Engineer: The target is a GYD domain-containing protein from Chloroflexota: MPKYVTLFNFTSQGITEVKTSPGRMKAAKEGIEALGGTMTEFLVTMGRYDGVVSYELPDDETAAMFLLKTGALGFVSTETMRAFDVDEFEGITDKI

The starting nanobody, numbered sequentially, is: QVQLVESGGGLVQAGGSLRLSCAASGRTFSIAGMGWFRQAPGKEREFVAAINLINGKPYYADSVKGRFTISRDNAKNTVYLQMNSLKPEDTAVYYCAALDFYPDSDGRVVLELYWGQGTQVTVSS

In silico complex, binder last:
Amino acid sequence: MPKYVTLFNFTSQGITEVKTSPGRMKAAKEGIEALGGTMTEFLVTMGRYDGVVSYELPDDETAAMFLLKTGALGFVSTETMRAFDVDEFEGITDKI
Amino acid sequence: QVQLVESGGGLVQAGGSLRLSCAASGRTFSIAGMGWFRQAPGKEREFVAAINLINGKPYYADSVKGRFTISRDNAKNTVYLQMNSLKPEDTAVYYCAALDFYPDSDGRVVLELYWGQGTQVTVSS
């Protein structure tokens, strides 16, 4: 199942409503599951980004549609990457 | 604005079967996924099964694979959960969920997760 990593920052709205962030994280997890995916990690971070989410979704079309939710709610801005673990990446490099 | 109504819960002996139904009404054309979650007393709500309506495929939690089957009746906007070989550990309130997305007035896509009222499933040993 394809892996994704999303880096996010809270918007002004997201900072104002930071006390509801645990509920929004649970809703994101359940939304991913309703699409057949799995949230593997959710971390709040310090530095350039406010957090990172690692997750799996069945395909790129599903992932693209899910990511529109995060931006459309107005709580975060995001940067998303298709990701490969070490074993998957070895499989890619073996074909070069 | 999606409304979800579950039915089919009840009391059943271990090894028995139940079929849950979830009827969706309202603005249903933009639903991207539908499925079932469950919550046992004192536990967090957990994923059971879903149909991804983007790719048309079902997905299951490991704990129910091979025992539960999710299906959809497109004509009736209804999702079913056939639960076979029920165990006492399956005792929970089962919630239907729908992940809906639609453009708002600014053209942005808005995604909302809707929940049914829940239906009790009790599996006696």

Analyst: Every structure and binding outcome here is computed, with no measurement behind it.

Engineer: How do phenylalanine in place of the binder's Tyr59 and isoleucine in place of Leu113 affect predicted binding?

Analyst: It decreases sharply. Tyr59 in CDR2 rests on target Met1, Gly36 and Pro58, and Leu113 in CDR3 on target Glu30. The variant has no reliable pose, and either substitution could be responsible.

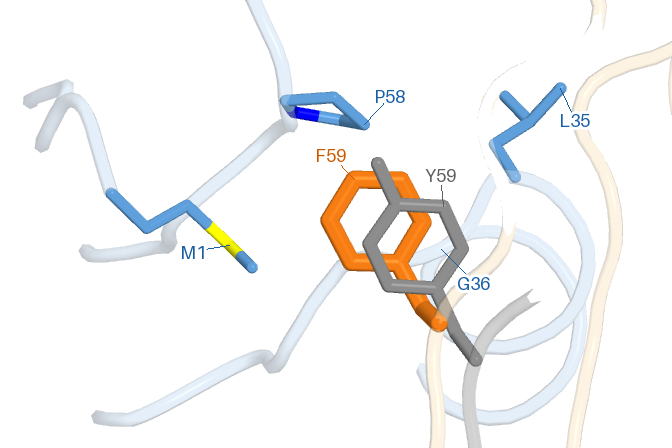
Phenylalanine replacing Tyr59 near target Met1, Gly36 and Pro58, with the old side chain gray, the new orange and the target blue. Here and below, any dashes link polar atoms that lie close in one sampled model; the description keeps to bonds found in a majority of the models.

Engineer: Can glutamate in place of Ile54 out-bind the starting reference?

Analyst: No, it is predicted to fall far short. This CDR2 isoleucine lies against target Glu61, Thr62 and Met65. Glutamate leaves no convincing pose, probably because it trades hydrophobic contact for a negative charge beside another.

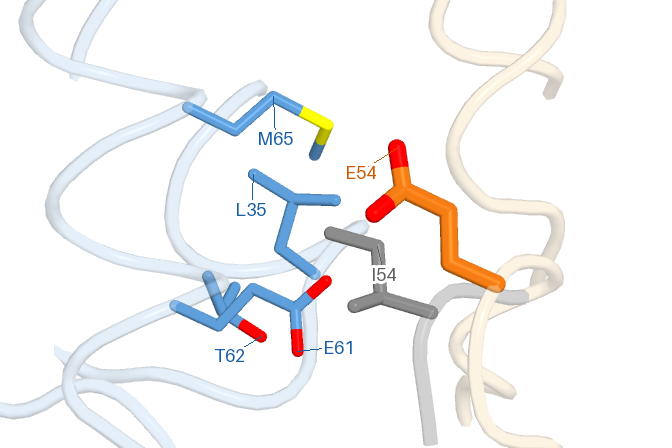
Glutamate replacing Ile54 near target Glu61, Thr62 and Met65.

Engineer: Are glutamine in place of Gly33, valine in place of Ile51 and phenylalanine in place of Tyr59 bad news?

Analyst: Yes, predicted binding suffers badly. Gly33 in CDR1 and Ile51 in CDR2 only graze target Ala34, with Gly33 also near Leu35. No dependable pose remains. Glutamine might crowd that helix, though Tyr59 again loses its hydroxyl too.

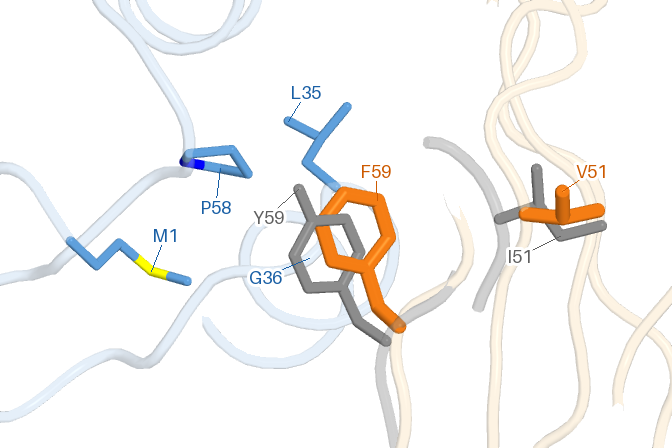
Phenylalanine replacing Tyr59 and valine replacing Ile51, with target Met1, Leu35, Gly36 and Pro58.

Engineer: Classify valine in place of Ile54, tryptophan in place of Phe101 and histidine in place of Arg108.

Analyst: Predicted binding is about unchanged. Val54 keeps target Glu61 and Met65 but drops Thr62. In CDR3, Trp101 keeps target Met65 and adds Lys69, while His108 loses a faint touch on Ala72. These may offset each other, and the reference stays.

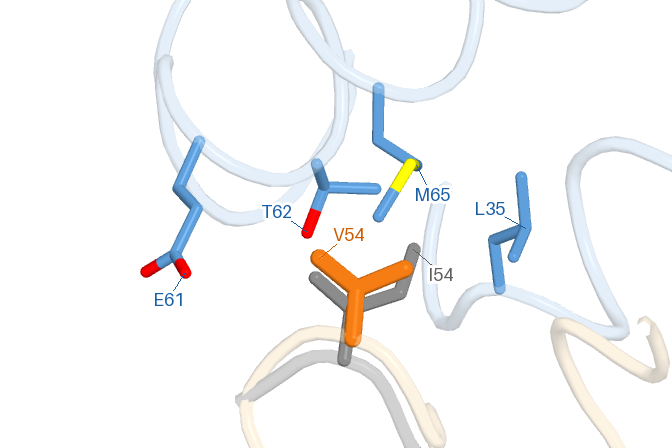
Valine replacing Ile54 near target Glu61, Thr62 and Met65.

Engineer: Can isoleucine in place of Tyr59, with phenylalanine in place of Leu99, beat the reference?

Analyst: No, it trails far behind in the prediction, without a credible pose. Leu99 in CDR3 fits against target Gly31 and Leu35, where a ring may be too bulky, but the loss of Tyr59's ring could matter as much.

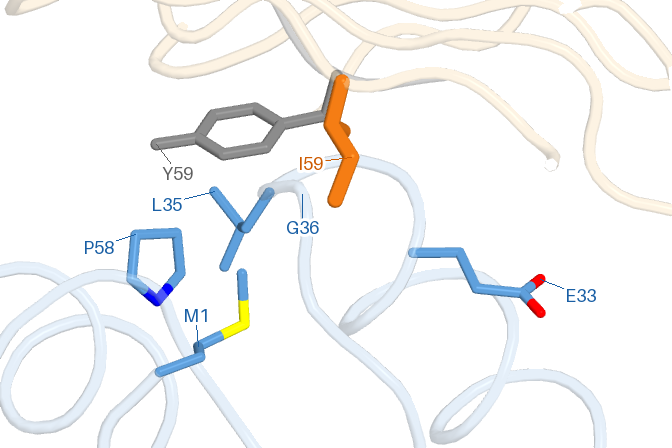
Isoleucine replacing Tyr59, laid onto the earlier pose near target Met1, Gly36 and Pro58.

Engineer: Is glycine in place of Val109 bad news?

Analyst: No, good news: predicted binding rises, making this the reference. Val109 in CDR3 only brushes target Ala72, and glycine brushes Lys69 too. Binder Phe101, however, gains contact with target Phe66 and a backbone hydrogen bond to Lys69. Removing the side chain plausibly lets the loop settle better.

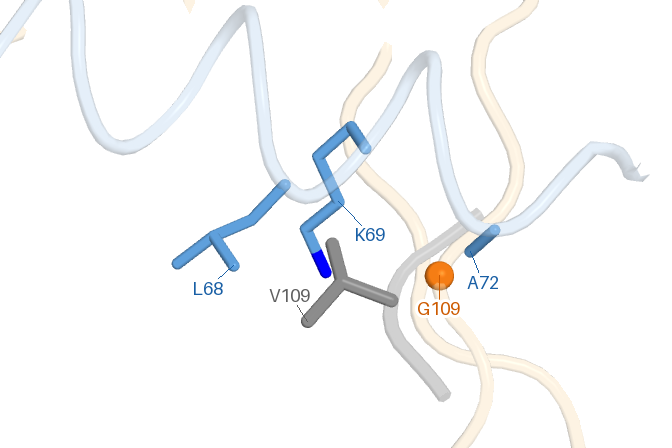
Glycine replacing Val109 near target Leu68, Lys69 and Ala72.

Engineer: What is the effect of serine in place of Phe101, valine in place of Leu111 and glutamate in place of Leu113?

Analyst: A large predicted decrease, with no trustworthy pose. Phe101 covers target Met65, Phe66 and Lys69, and Leu111 meets Leu73, so shrinking both presumably strips hydrophobic contact. Binder Glu113 could also repel target Glu30.

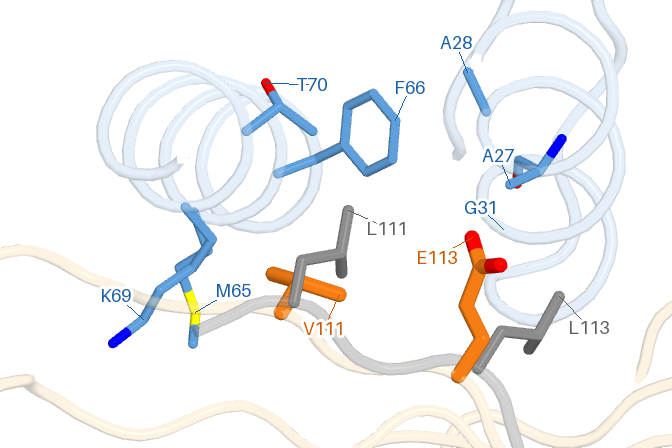
Glutamate replacing Leu113 and valine replacing Leu111, laid onto the earlier pose near target Ala27, Gly31 and Phe66.

Engineer: Can alanine in place of Gly33, with valine in place of Leu113, out-bind the reference?

Analyst: Yes, it is predicted to, and becomes the reference. Ala33 only skims target Leu35, while Val113 keeps Glu30 and adds Ala34. The pose shifts, bringing binder Phe37, Phe47 and Ala50 onto target Ala34, Gly36 and Leu35, respectively. Framework Arg45 loses its salt bridge to target Glu30 but escapes the like charge of Lys26. Neither substitution can take sole credit.

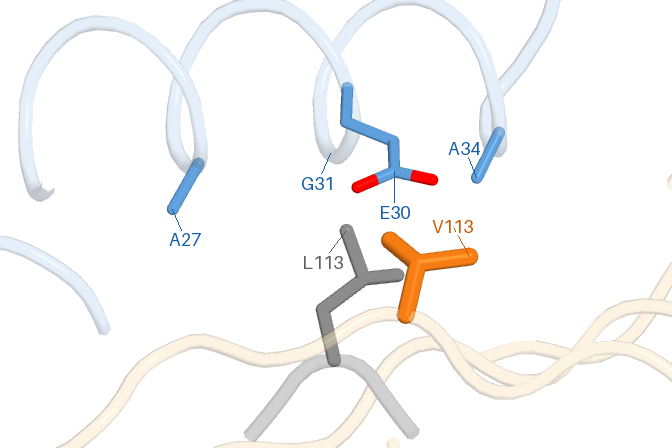
Valine replacing Leu113 near target Ala27, Glu30, Gly31 and Ala34.

Engineer: Does binding suffer with valine in place of Ala50, aspartate in place of Leu99 and isoleucine in place of Leu111?

Analyst: Yes, severely, in the prediction, and no pose is convincing. Ala50 and Leu99 both touch target Leu35, and Leu111 touches Ala27 and Phe66. Burying aspartate against leucine is a likely cost, though not separable from the others.

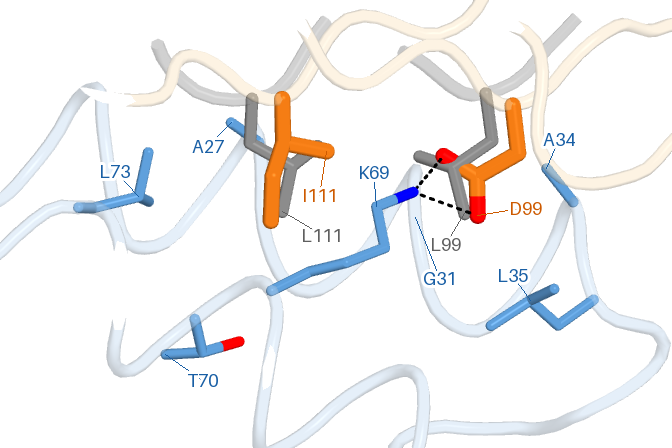
Isoleucine replacing Leu111 and aspartate replacing Leu99, with target Ala27, Gly31, Leu35 and Leu73.

Engineer: Classify tyrosine in place of both Asn55 and Leu99, with asparagine in place of Phe101.

Analyst: Predicted binding is greatly decreased, and the pose is uncertain. Asn55 in CDR2 hydrogen-bonds to target Glu61, Leu99 meets Leu35, and Phe101 spans Phe66, Lys69 and Leu73. A small polar asparagine seems a poor stand-in for that ring.

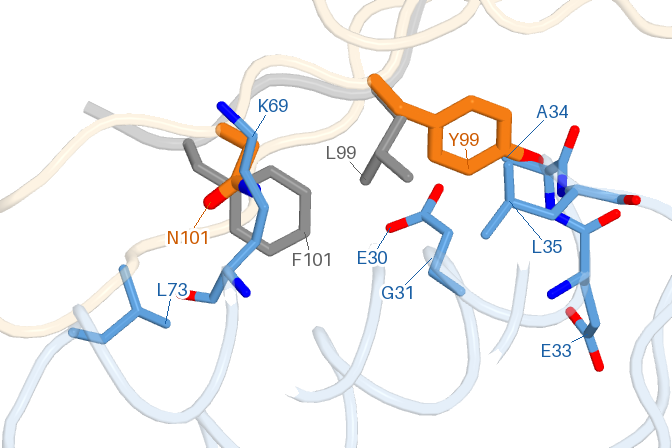
Asparagine replacing Phe101 and tyrosine replacing Leu99, laid onto the earlier pose near target Leu35, Lys69 and Leu73.

Engineer: Can valine in place of Asn52, leucine in place of Asn55 and methionine in place of Leu111 beat the reference?

Analyst: Yes, by prediction, and all three carry forward. Val52 in CDR2 turns a glancing touch on target Met65 into packing. Leu55 gives up the hydrogen bond but stays against target Glu61. Flexible Met111 keeps target Ala27 and Phe66 and adds Ala28, Thr70 and Leu73. Their combined nonpolar contact probably explains the gain.

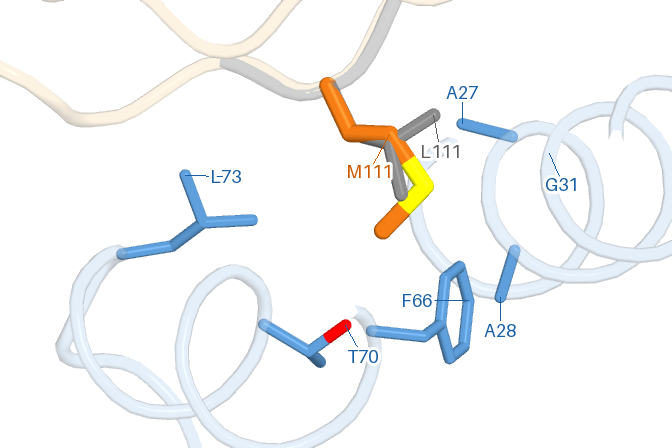
Methionine replacing Leu111 among target Ala27, Ala28, Phe66, Thr70 and Leu73.

Engineer: Is leucine in place of Gly109 bad news?

Analyst: Yes, predicted binding drops steeply. Leucine presses on target Ala72 and Leu73, where glycine makes little contact, but binder Phe101 loses Leu73. Binder Tyr59 also trades target Met1 and Gly36 for hydrogen bonds to Asp59 and Thr62. Bulk here apparently disturbs the wider fit.

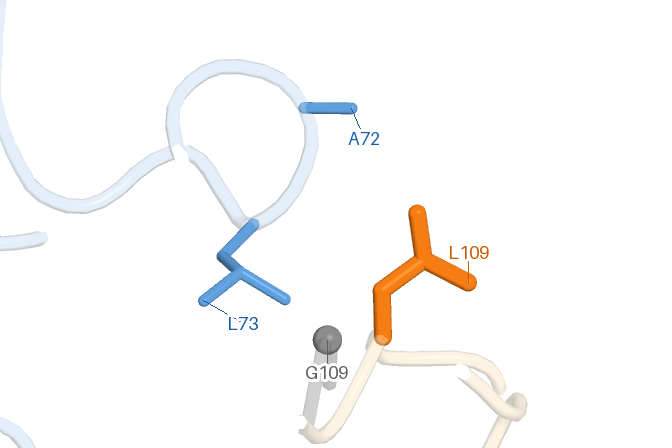
Leucine replacing Gly109 beside target Ala72 and Leu73.

Engineer: Which way does binding go with valine in place of Ala32 and tyrosine in place of Leu99?

Analyst: Far down, as modelled, with no reliable pose. Ala32 in CDR1 hardly reaches target Met65, whereas Leu99 sits on Gly31 and Leu35. Crowding there by a ring is again plausible but unproven.

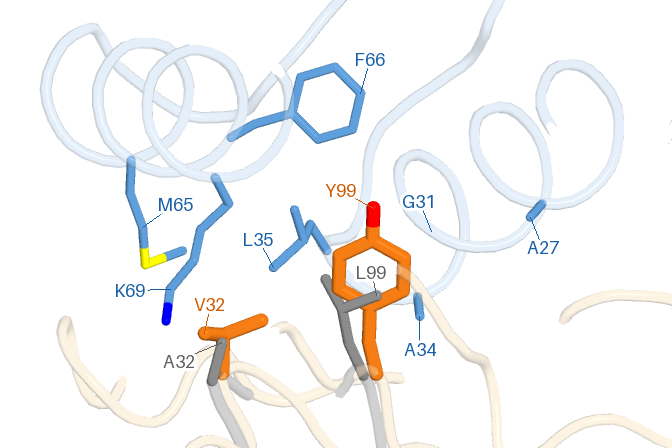
Tyrosine replacing Leu99 and valine replacing Ala32, with target Gly31, Leu35 and Met65.

Engineer: Can threonine in place of Val52, leucine in place of Arg108 and phenylalanine in place of Gly109 out-bind the reference?

Analyst: No, the prediction falls far short. Thr52 keeps target Met65, but Leu108 forfeits arginine's salt bridge to Glu17. Phe109 leans on target Leu73, while binder Ile54 loses Met65 and Met111 loses Thr70. That fits bulk at 109 being costly, though the lost charge may contribute.

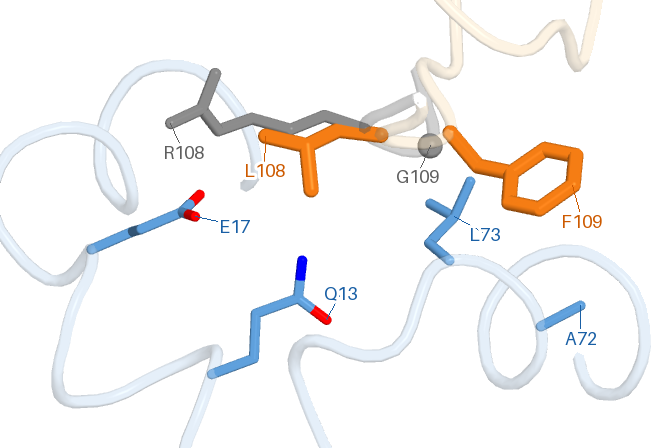
Leucine replacing Arg108 and phenylalanine replacing Gly109, with target Gln13, Glu17, Ala72 and Leu73.

Engineer: Does binding suffer with isoleucine in place of Val52 and tyrosine in place of both Leu55 and Val110?

Analyst: Yes, predicted binding falls. Ile52 adds target Thr62 and binder Ala32 gains Lys69, but Tyr55 loses Glu61 and Ile54 loses Met65. Tyr110 in CDR3, like valine, only skims target Leu73. The CDR2 losses seem to outweigh the gains.

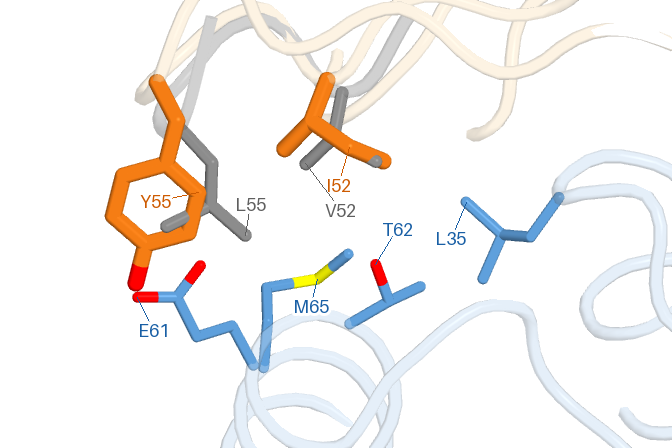
Isoleucine replacing Val52 and tyrosine replacing Leu55, near target Glu61, Thr62 and Met65.

Engineer: Classify aspartate in place of Ala32, phenylalanine in place of Leu55 and glutamine in place of Val110.

Analyst: Decreased, in the prediction. Asp32 gains a salt bridge to target Lys69, Phe55 adds Met65, and Gln110 remains peripheral. However, binder Ile54 loses target Met65 and Arg108 stops packing against Glu17. The contacts don't clearly explain the net loss.

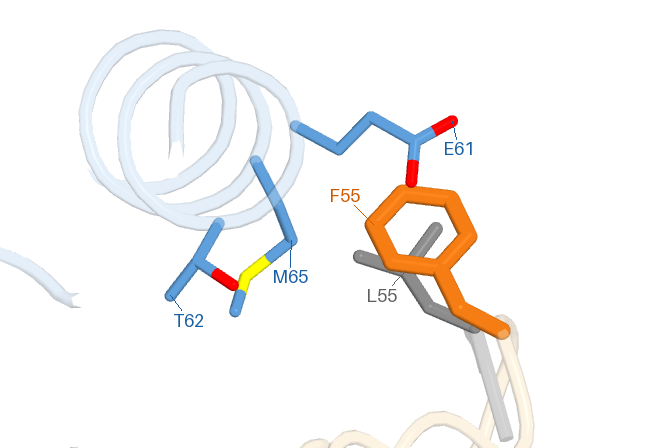
Phenylalanine replacing Leu55 near target Glu61, Thr62 and Met65.

Engineer: Can phenylalanine in place of Leu99, with proline in place of Phe101, beat the reference?

Analyst: No, it is predicted to do far worse, with no credible pose. Phe99 may crowd target Gly31 and Leu35, while proline removes the ring covering Phe66, Lys69 and Leu73 and constrains the loop.

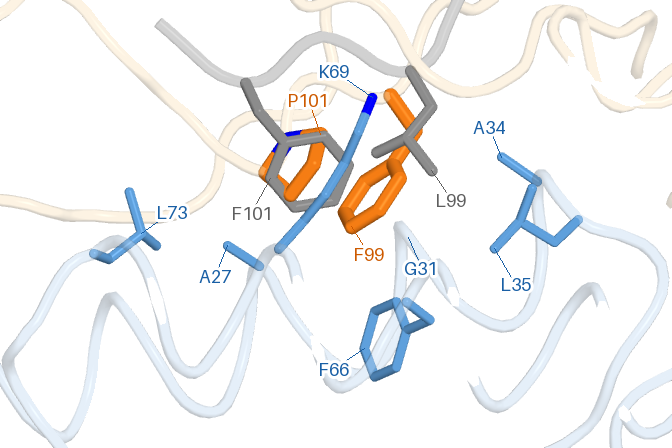
Phenylalanine replacing Leu99 and proline replacing Phe101, with target Gly31, Leu35, Phe66 and Lys69.

Engineer: Are glycine in place of Ala33, threonine in place of Ala50 and isoleucine in place of Leu99 bad news?

Analyst: Yes, predicted binding declines. Gly33 loses a light touch on target Leu35. Yet Thr50 meets Leu35 and hydrogen-bonds to the target's Ala34 backbone, and Ile99 keeps Gly31 and Leu35 while adding Phe66. These contacts leave the decline unexplained.

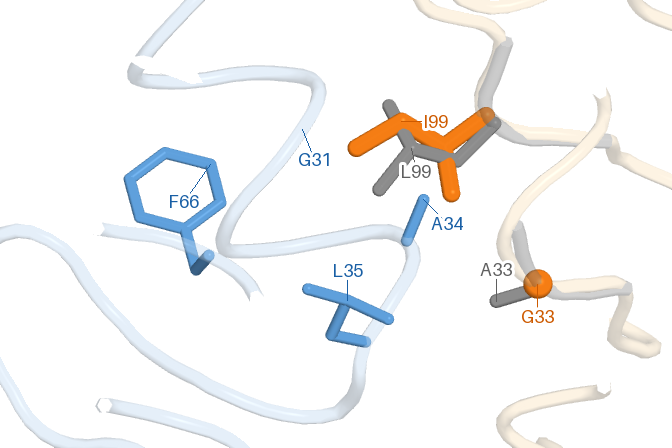
Isoleucine replacing Leu99 and glycine replacing Ala33, near target Gly31, Leu35 and Phe66.

Engineer: Which design comes out best?

Analyst: The one carrying Ala33, Val52, Leu55, Gly109, Met111 and Val113. It is predicted to bind far better than the start, with a confidently modelled interface: QVQLVESGGGLVQAGGSLRLSCAASGRTFSIAAMGWFRQAPGKEREFVAAIVLILGKPYYADSVKGRFTISRDNAKNTVYLQMNSLKPEDTAVYYCAALDFYPDSDGRGVMEVYWGQGTQVTVSS

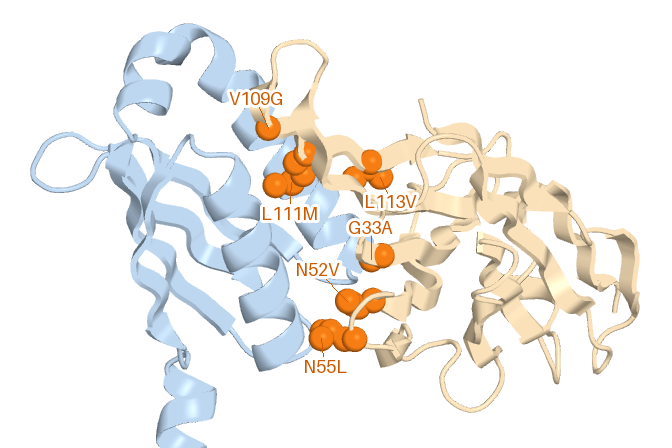
The whole final complex, target pale blue and binder pale orange, with side chains that differ from the start as orange spheres.

Engineer: What does this target want from a binder?

Analyst: The predictions favor well-fitted hydrophobic side chains against its helices. In CDR3, that means leucine at 99 on target Gly31 and Leu35, an aromatic at 101 on Phe66, Lys69 and Leu73, methionine at 111 reaching from Ala27 to Leu73, and valine at 113 on Glu30 and Ala34. Glycine suits 109.

In CDR2, they favor aliphatic residues at 52, 54 and 55 along target Met65 and Glu61, and keeping Tyr59 on Met1, Gly36 and Pro58. Framework Phe37 and Phe47 cover target Ala34 to Gly36. Binder Lys57 forms salt bridges with target Asp59 and Glu61, as Arg108 does with Glu17.

The clearest things to avoid are negative charge at 54 and bulk at 109. Rings or charge at 99 and nonaromatic residues at 101 also fare badly, though only ever alongside other substitutions.